Redesigning a nanobody against an RNA 2',3'-cyclic phosphodiesterase

The target is an RNA 2',3'-cyclic phosphodiesterase from a Bacillota bacterium: MMRLKMIRAFLALELPAPIQRNLRLLQEEFSFLAREIKWVEEANLHVTLHFLGSIPAGEVERVCACAAGVAREMGPFTVEIGGLGVFPPHGKTRVFWAGIGRGKEELRKLYTNLGTSLARAGFALESRPYTPHVTLGRFRQPPVAAARLQSAIKQREEATFGSFTAREIALFESILTPGGPIYRVLQQCQLGK

The starting nanobody, numbered sequentially rather than by an antibody scheme, is: QVQLVEYGGGSVQAGGYLRLSCVASGSVSRIYTTGWYRQAPGKERELVASINKEGSTFYADSVKGRFTISRDNAKNTVYLQMNSLKPEDTAVYYCAASRRFSPYEPYWGQGTQVTVSS

This is the structural model for those sequences.
Amino acid sequence: MMRLKMIRAFLALELPAPIQRNLRLLQEEFSFLAREIKWVEEANLHVTLHFLGSIPAGEVERVCACAAGVAREMGPFTVEIGGLGVFPPHGKTRVFWAGIGRGKEELRKLYTNLGTSLARAGFALESRPYTPHVTLGRFRQPPVAAARLQSAIKQREEATFGSFTAREIALFESILTPGGPIYRVLQQCQLGK
Amino acid sequence: QVQLVEYGGGSVQAGGYLRLSCVASGSVSRIYTTGWYRQAPGKERELVASINKEGSTFYADSVKGRFTISRDNAKNTVYLQMNSLKPEDTAVYYCAASRRFSPYEPYWGQGTQVTVSS
């Protein structure tokens, strides 16, 4: 029996390096959270579309075919990164994020169309509401300075951290290392014609 | 805060038209995007069309070329012109408004019924 190689995979939009740098600088402004939060590394900042979990490496071509089919039906669009928030909005804080302005509706359409195509192809997907965002960090424990965090979030509700034209969807492999995850691009699917 | 009231729902035959209005009141200066959503019985609420402060629009594929969203800033009103209506357009239509970067639609109208008979 041949050994099946499993990979951890997700579909996402890549962020241009200048936007990733802006978000890193923003993370530094929130250094008062350092004991409670694990920051996403600058190079790993992205907009997730679908987390696929662990899939056989032989399934990569099928995932790419689904993504390519969906990508051909949408043209490039502007994505604007701005605003700050947390998930969940109430209760035990888990995720600190930067928001999406322009491009939010297009991202939701991509998410829905990708989900439909992947489910029809037999892939199991999480069924949570899709909220377009860039994860900045994940809390290991509730923030001690919660009022300061909420005030800082409110101060930046109209702040922008850049915009870009989304031209492709990327399929990533997530490789766990002792230093944290490394993301490797497996395939890129161009939007539109 | 912000209140949204929908007008213009009703019953029409297939091929007909309706125009929905969404009138906003209260703290309207923070509204950046206004959208129309619809929910048919037993189905999830879906975005139909949206328009932002710059006039940029978005349409679901199922309504492109048939529906037009527009805005009258003087009246704090967003319109949905629905042409060439089909029985599958039958749903409760909701107006929703959000701030520029909020991932949530914090303000919803109560909805207006649209029924398209064959």

Nothing here is measured; all structures and effects on binding are model predictions.

The binder's Phe58, in CDR2, lies against the target's helical Glu105, Glu106 and Lys109. Is p.Phe58Asn enhancing, neutral or detrimental? Enhancing, the model predicts, and it becomes the baseline. Asn58 has no stable partner, and nearby contacts disappear, but the backbone of the binder's Arg99 and Arg100 now hydrogen-bonds to target Lys104. The gain may come from CDR3 settling better.

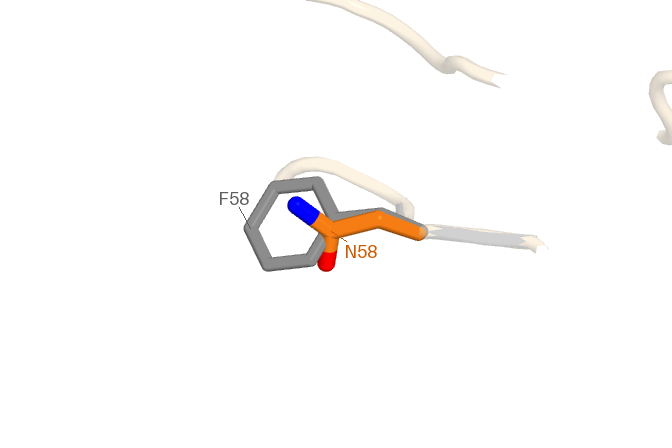
In p.Phe58Asn, with the old binder overlaid on the new pose, the old side chain is gray and the new orange, and no target residue (blue in other close-ups) is near enough to draw. The close-ups each come from a single predicted structure, whose polar contacts are dashed; the text follows the consensus of the predictions, so the two can differ.

In CDR3, Pro103 and Tyr104 cover the target's Phe87, Pro89, Trp97 and Thr131, while the binder's Glu105 pairs with target Arg108. Does the binder attach better after p.Pro103Leu + p.Tyr104Trp + p.Glu105Pro? No, it is predicted to attach less well. The pose shifts, and Leu103 keeps the nonpolar contacts, but Trp104 and Pro105 find no lasting partner. Losing the salt bridge and backbone hydrogen bonds to Arg108 probably hurts.

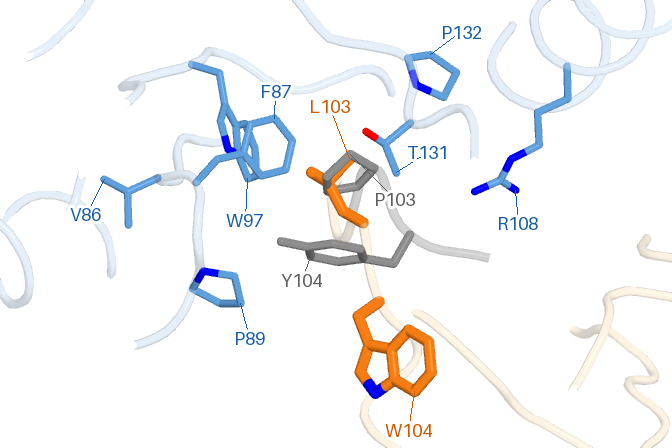
Here p.Pro103Leu and p.Tyr104Trp appear with target Phe87, Pro89, Trp97 and Arg108.

The binder's Arg30, in CDR1, pairs with target Glu157, Phe101 lies over strand glycines including Gly82 and Gly83, and Pro103 meets Trp97. Is p.Arg30Trp + p.Phe101His + p.Pro103Phe a good idea? A very bad one for predicted binding. The model cannot place the binder reliably, so no contacts explain the result, though the replacements remove a charge and alter two hydrophobic residues at once.

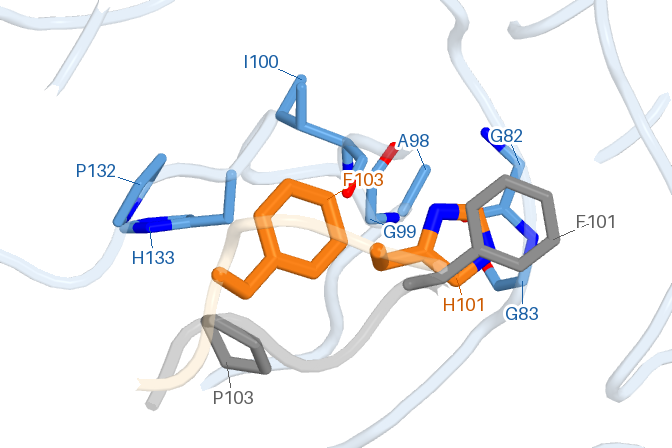
Overlaid on the earlier pose, p.Pro103Phe and p.Phe101His appear near target Gly82, Gly83 and Ile100.

With those same contacts at stake, is p.Arg30Leu + p.Phe101Gln + p.Pro103Arg a help or a hindrance? A large predicted hindrance, again without a trustworthy pose. Polar side chains may suit these largely nonpolar patches poorly, but no single replacement can be blamed.

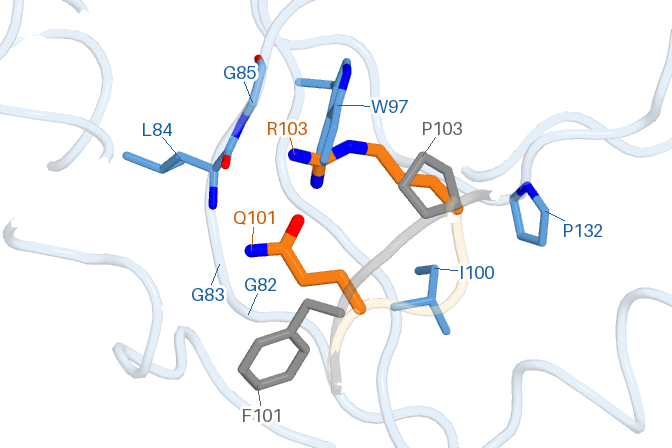
Overlaid on the earlier pose, p.Phe101Gln and p.Pro103Arg appear near target Gly82, Gly83 and Trp97.

The binder's Asn58 and Ser98 have no stable partners, and Tyr104 touches target Phe87, Pro89 and Thr131. How should we classify p.Asn58Phe + p.Ser98Glu + p.Tyr104Trp? As enhancing in the prediction, so it is the new baseline. In a shifted pose, Phe58 rests against target Glu105, Arg108 and Lys109, Glu98 forms a salt bridge with Lys104, and Trp104 also reaches Trp97. Together these plausibly outweigh the lost backbone bonds to Lys104.

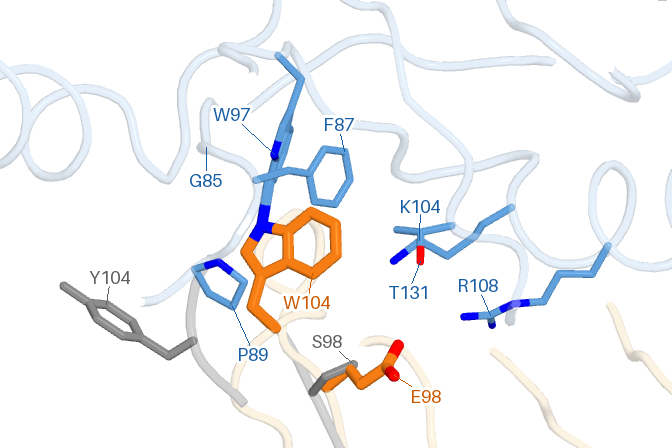
With the old binder overlaid on the new pose, p.Tyr104Trp and p.Ser98Glu appear with target Phe87, Trp97 and Lys104.

The binder's Ser50 and Ser56 hydrogen-bond to target Glu105 and Glu106, and Phe101 covers the glycines. Does p.Ser50Lys + p.Ser56Lys + p.Phe101Ser improve attachment? No, predicted attachment is far worse, and no dependable pose emerges. Lysines complement glutamates in charge but may be too long here, and serine offers little of the ring's surface.

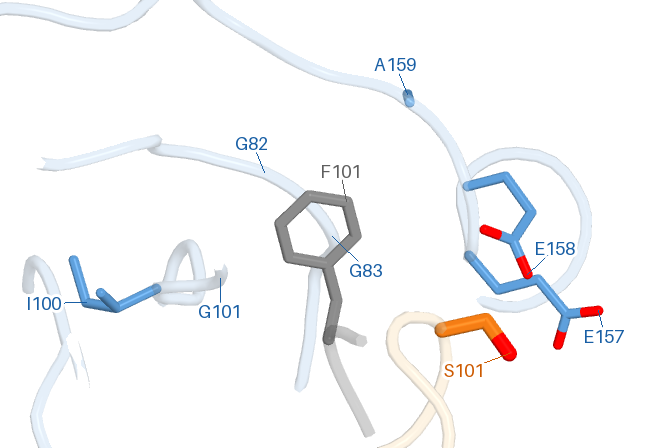
Overlaid on the earlier pose, p.Phe101Ser appears near target Gly82, Gly83 and Glu158.

The binder's Pro103 now only grazes target Trp97, Lys104 and Thr131. Good idea or bad: p.Pro103Leu alone? Bad, with a steep drop in predicted binding. Leu103 reaches target Leu84, Trp97, Ala98 and Gly99, but the pose shifts and the binder's Tyr32, Leu47 and Ser50 lose contacts. In this setting, leucine seems to fit at the expense of the wider interface.

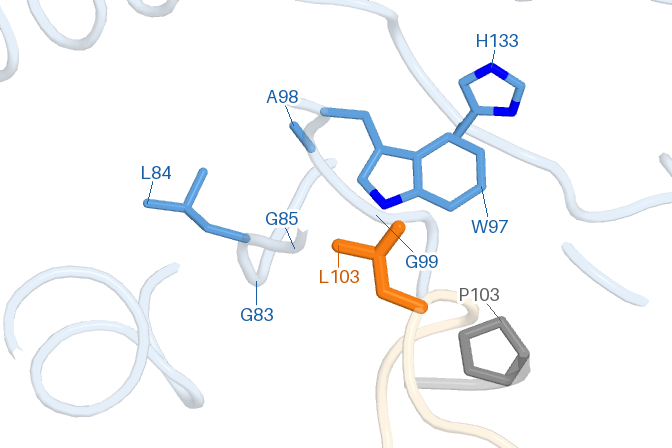
With the old binder overlaid on the new pose, p.Pro103Leu appears with target Leu84, Trp97 and Gly99.

The binder's Glu98 pairs with target Lys104, Trp104 sits against Phe87, Pro89, Trp97 and Thr131, and Pro106 has no regular partner. What is the verdict on p.Glu98Ser + p.Trp104Tyr + p.Pro106Asp? A predicted help, and the new baseline, which differs from the start only by Asp106. The salt bridge goes, while the binder's Ser102 regains a backbone bond to Lys104 and Pro103 reaches Phe87. Asp106 makes no stable contact, so it may act through the loop's shape.

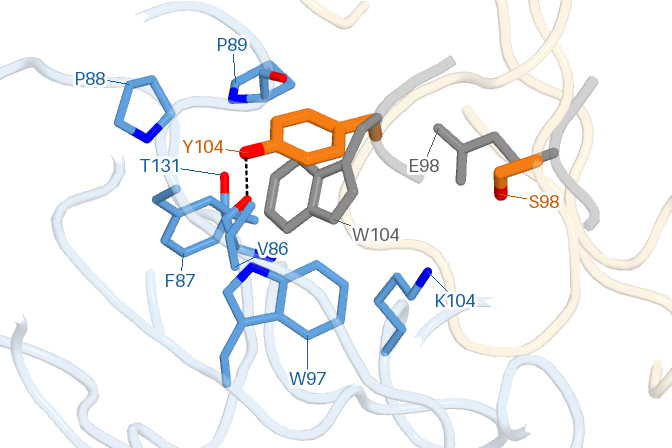
Here p.Trp104Tyr and p.Glu98Ser appear with target Phe87, Pro89 and Lys104.

The binder's Thr57 brushes the target helix, Arg100 pairs with target Glu80, and Phe101 spans the glycine patch. What effect does p.Thr57Val + p.Arg100Lys + p.Phe101Gly have on affinity? A strongly detrimental one, by prediction. Lys100 keeps the salt bridge and Val57 stays marginal, but Gly101 hardly meets the surface. The missing ring is the likeliest cause, since target glycines leave room for a flat side chain to lie against the backbone.

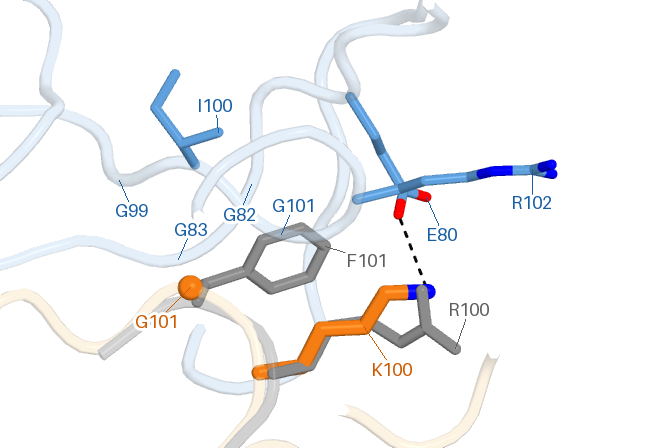
Here p.Phe101Gly and p.Arg100Lys appear with target Glu80, Gly82, Gly83 and Gly101.

Does the binder hold on better if p.Arg100Leu alone replaces the partner of target Glu80? No, its predicted hold is weaker. Leu100 touches target Gly101, displacing a contact from the binder's Tyr32, and binder Glu54 gains a salt bridge with Arg102. That apparently fails to make up for the lost pairing with Glu80.

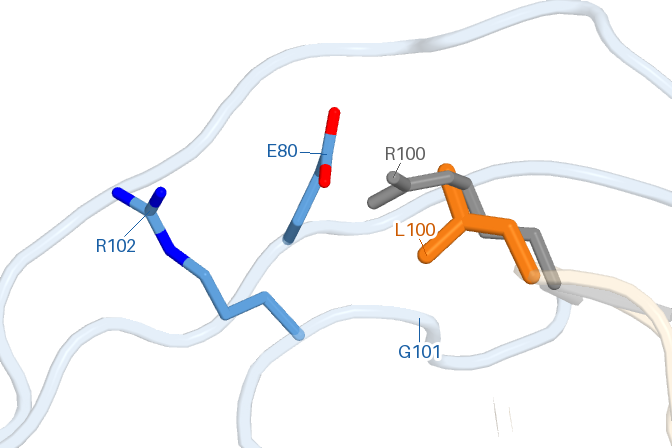
Here p.Arg100Leu appears with target Glu80, Gly101 and Arg102.

The binder's Phe58 leans on the helix, Phe101 on the glycines, and Pro103 on target Phe87, Trp97 and Thr131. Is p.Phe58Trp + p.Phe101Gln + p.Pro103Gln a good move? No, predicted binding drops. All three form hydrogen bonds: Trp58 to target Arg108 and Thr112, Gln101 to Glu80, and Gln103 to the backbone of Gly82 and Ile100. Yet Gln101 covers much less than the ring did, and the new bonds may not repay that loss.

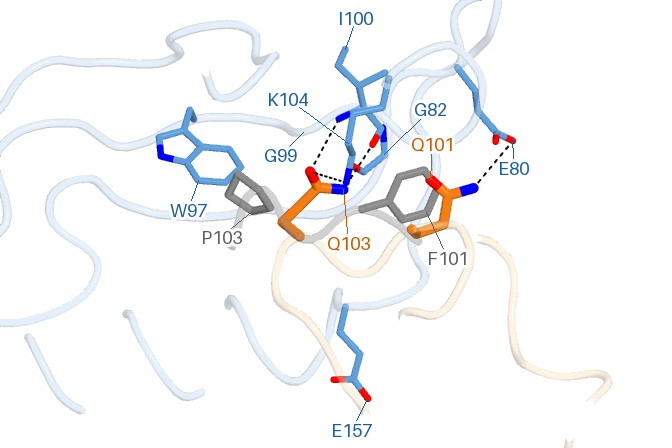
Here p.Phe101Gln and p.Pro103Gln appear with target Glu80, Gly82, Trp97 and Ile100.

The binder's Tyr32 rests on target Gly101 and Arg102, Ser98 skims Lys104, and Pro103 sits by Trp97. Does p.Tyr32Ala + p.Ser98Val + p.Pro103Gly help or hinder? It hinders, the model says. Ala32 loses touch, Gly103 makes only faint contact, and Val98 adds little. Shrinking two contacting side chains probably sacrifices too much packing.

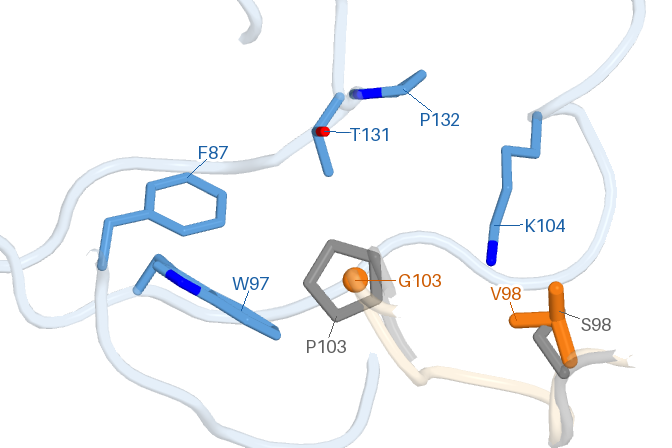
Here p.Pro103Gly and p.Ser98Val appear with target Phe87, Trp97 and Lys104.

The binder's Phe58 lies along target Glu105, Arg108 and Lys109. Does p.Phe58Leu enhance affinity, leave it alone or harm it? It harms predicted affinity. Leu58 keeps Arg108 and Lys109 but loses Glu105, and the binder's Leu47, Ser50 and Pro103 lose contacts too. The ring seems to support this particular arrangement, although asparagine's earlier gain shows it is not always needed.

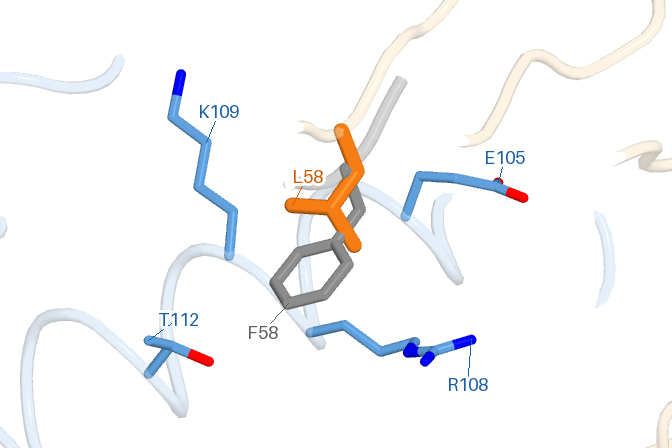
Here p.Phe58Leu appears with target Glu105, Arg108, Lys109 and Thr112.

The binder's Pro103 touches target Phe87, Trp97 and Thr131, Tyr104 touches Phe87 and Pro89, and its Glu105 now has no steady partner. Does p.Pro103Leu + p.Tyr104Trp + p.Glu105Pro improve attachment on this baseline? Yes, it is predicted to attach better and is carried forward. Leu103 meets Trp97, Thr131 and His133, Trp104 rests on Phe87, and Pro105 stays clear. These replacements failed earlier, but this time there is no Arg108 salt bridge to lose and the pose holds, which may explain the reversal.

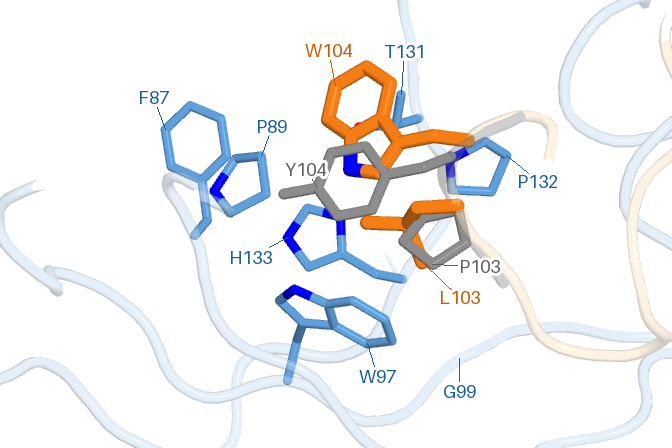
Here p.Pro103Leu and p.Tyr104Trp appear with target Phe87, Trp97, Thr131 and His133.

The binder's Thr57 lightly touches target Glu105, Arg100 pairs with Glu80, and Phe101 covers the glycines. Good or bad for binding: p.Thr57His + p.Arg100Lys + p.Phe101Lys? Very bad, by prediction, with no credible pose to inspect. Lysine at 100 preserved the salt bridge before, so suspicion falls more on losing the ring, though His57 may contribute.

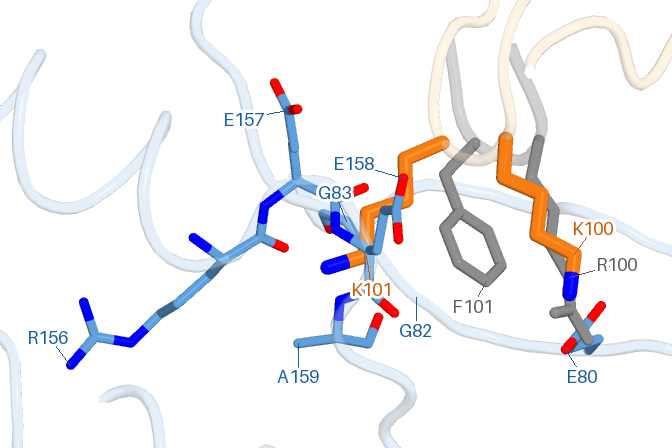
Overlaid on the earlier pose, p.Phe101Lys and p.Arg100Lys appear near target Glu80, Gly82 and Glu158.

The best design carries p.Pro103Leu + p.Tyr104Trp + p.Glu105Pro + p.Pro106Asp, and it is predicted to bind far better than the start, with a confidently modelled interface: QVQLVEYGGGSVQAGGYLRLSCVASGSVSRIYTTGWYRQAPGKERELVASINKEGSTFYADSVKGRFTISRDNAKNTVYLQMNSLKPEDTAVYYCAASRRFSLWPDYWGQGTQVTVSS

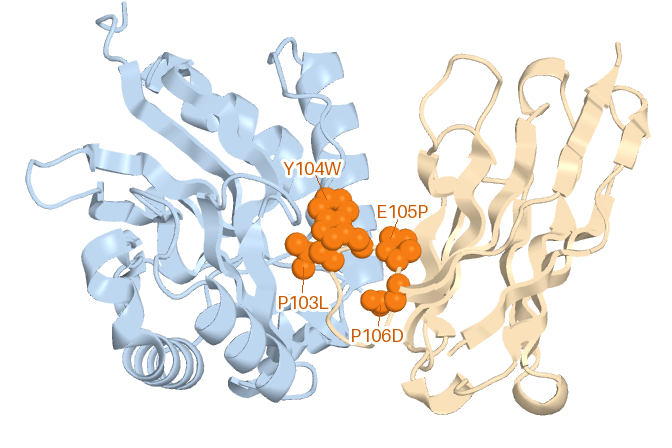
The final complex shows the target in pale blue, the binder in pale orange and the changed side chains as orange spheres.

The predictions favor a flat aromatic ring at binder position 101, over the target's Gly82, Gly83 and Gly101. Every trial replacing it fares worse, though none changes it alone. They also favor positive charge at 100 for target Glu80, while binder Arg30 and Arg99 pair with Glu157. Along the target helix, the favored arrangement has Phe58 against Glu105, Arg108 and Lys109, with small hydrogen-bonding residues at 50 and 56. Binder Tyr32 covers target Gly101 and Arg102, and a nonpolar residue at 103 with an aromatic at 104 serves the Trp97 and Phe87 patch.

The predictions argue against trading that packing for polar or tiny side chains, even when hydrogen bonds appear, and against moving a replacement between designs without checking it. Leu103 is favored only alongside Trp104 and Pro105, and only on the baseline carrying Phe58 and Asp106.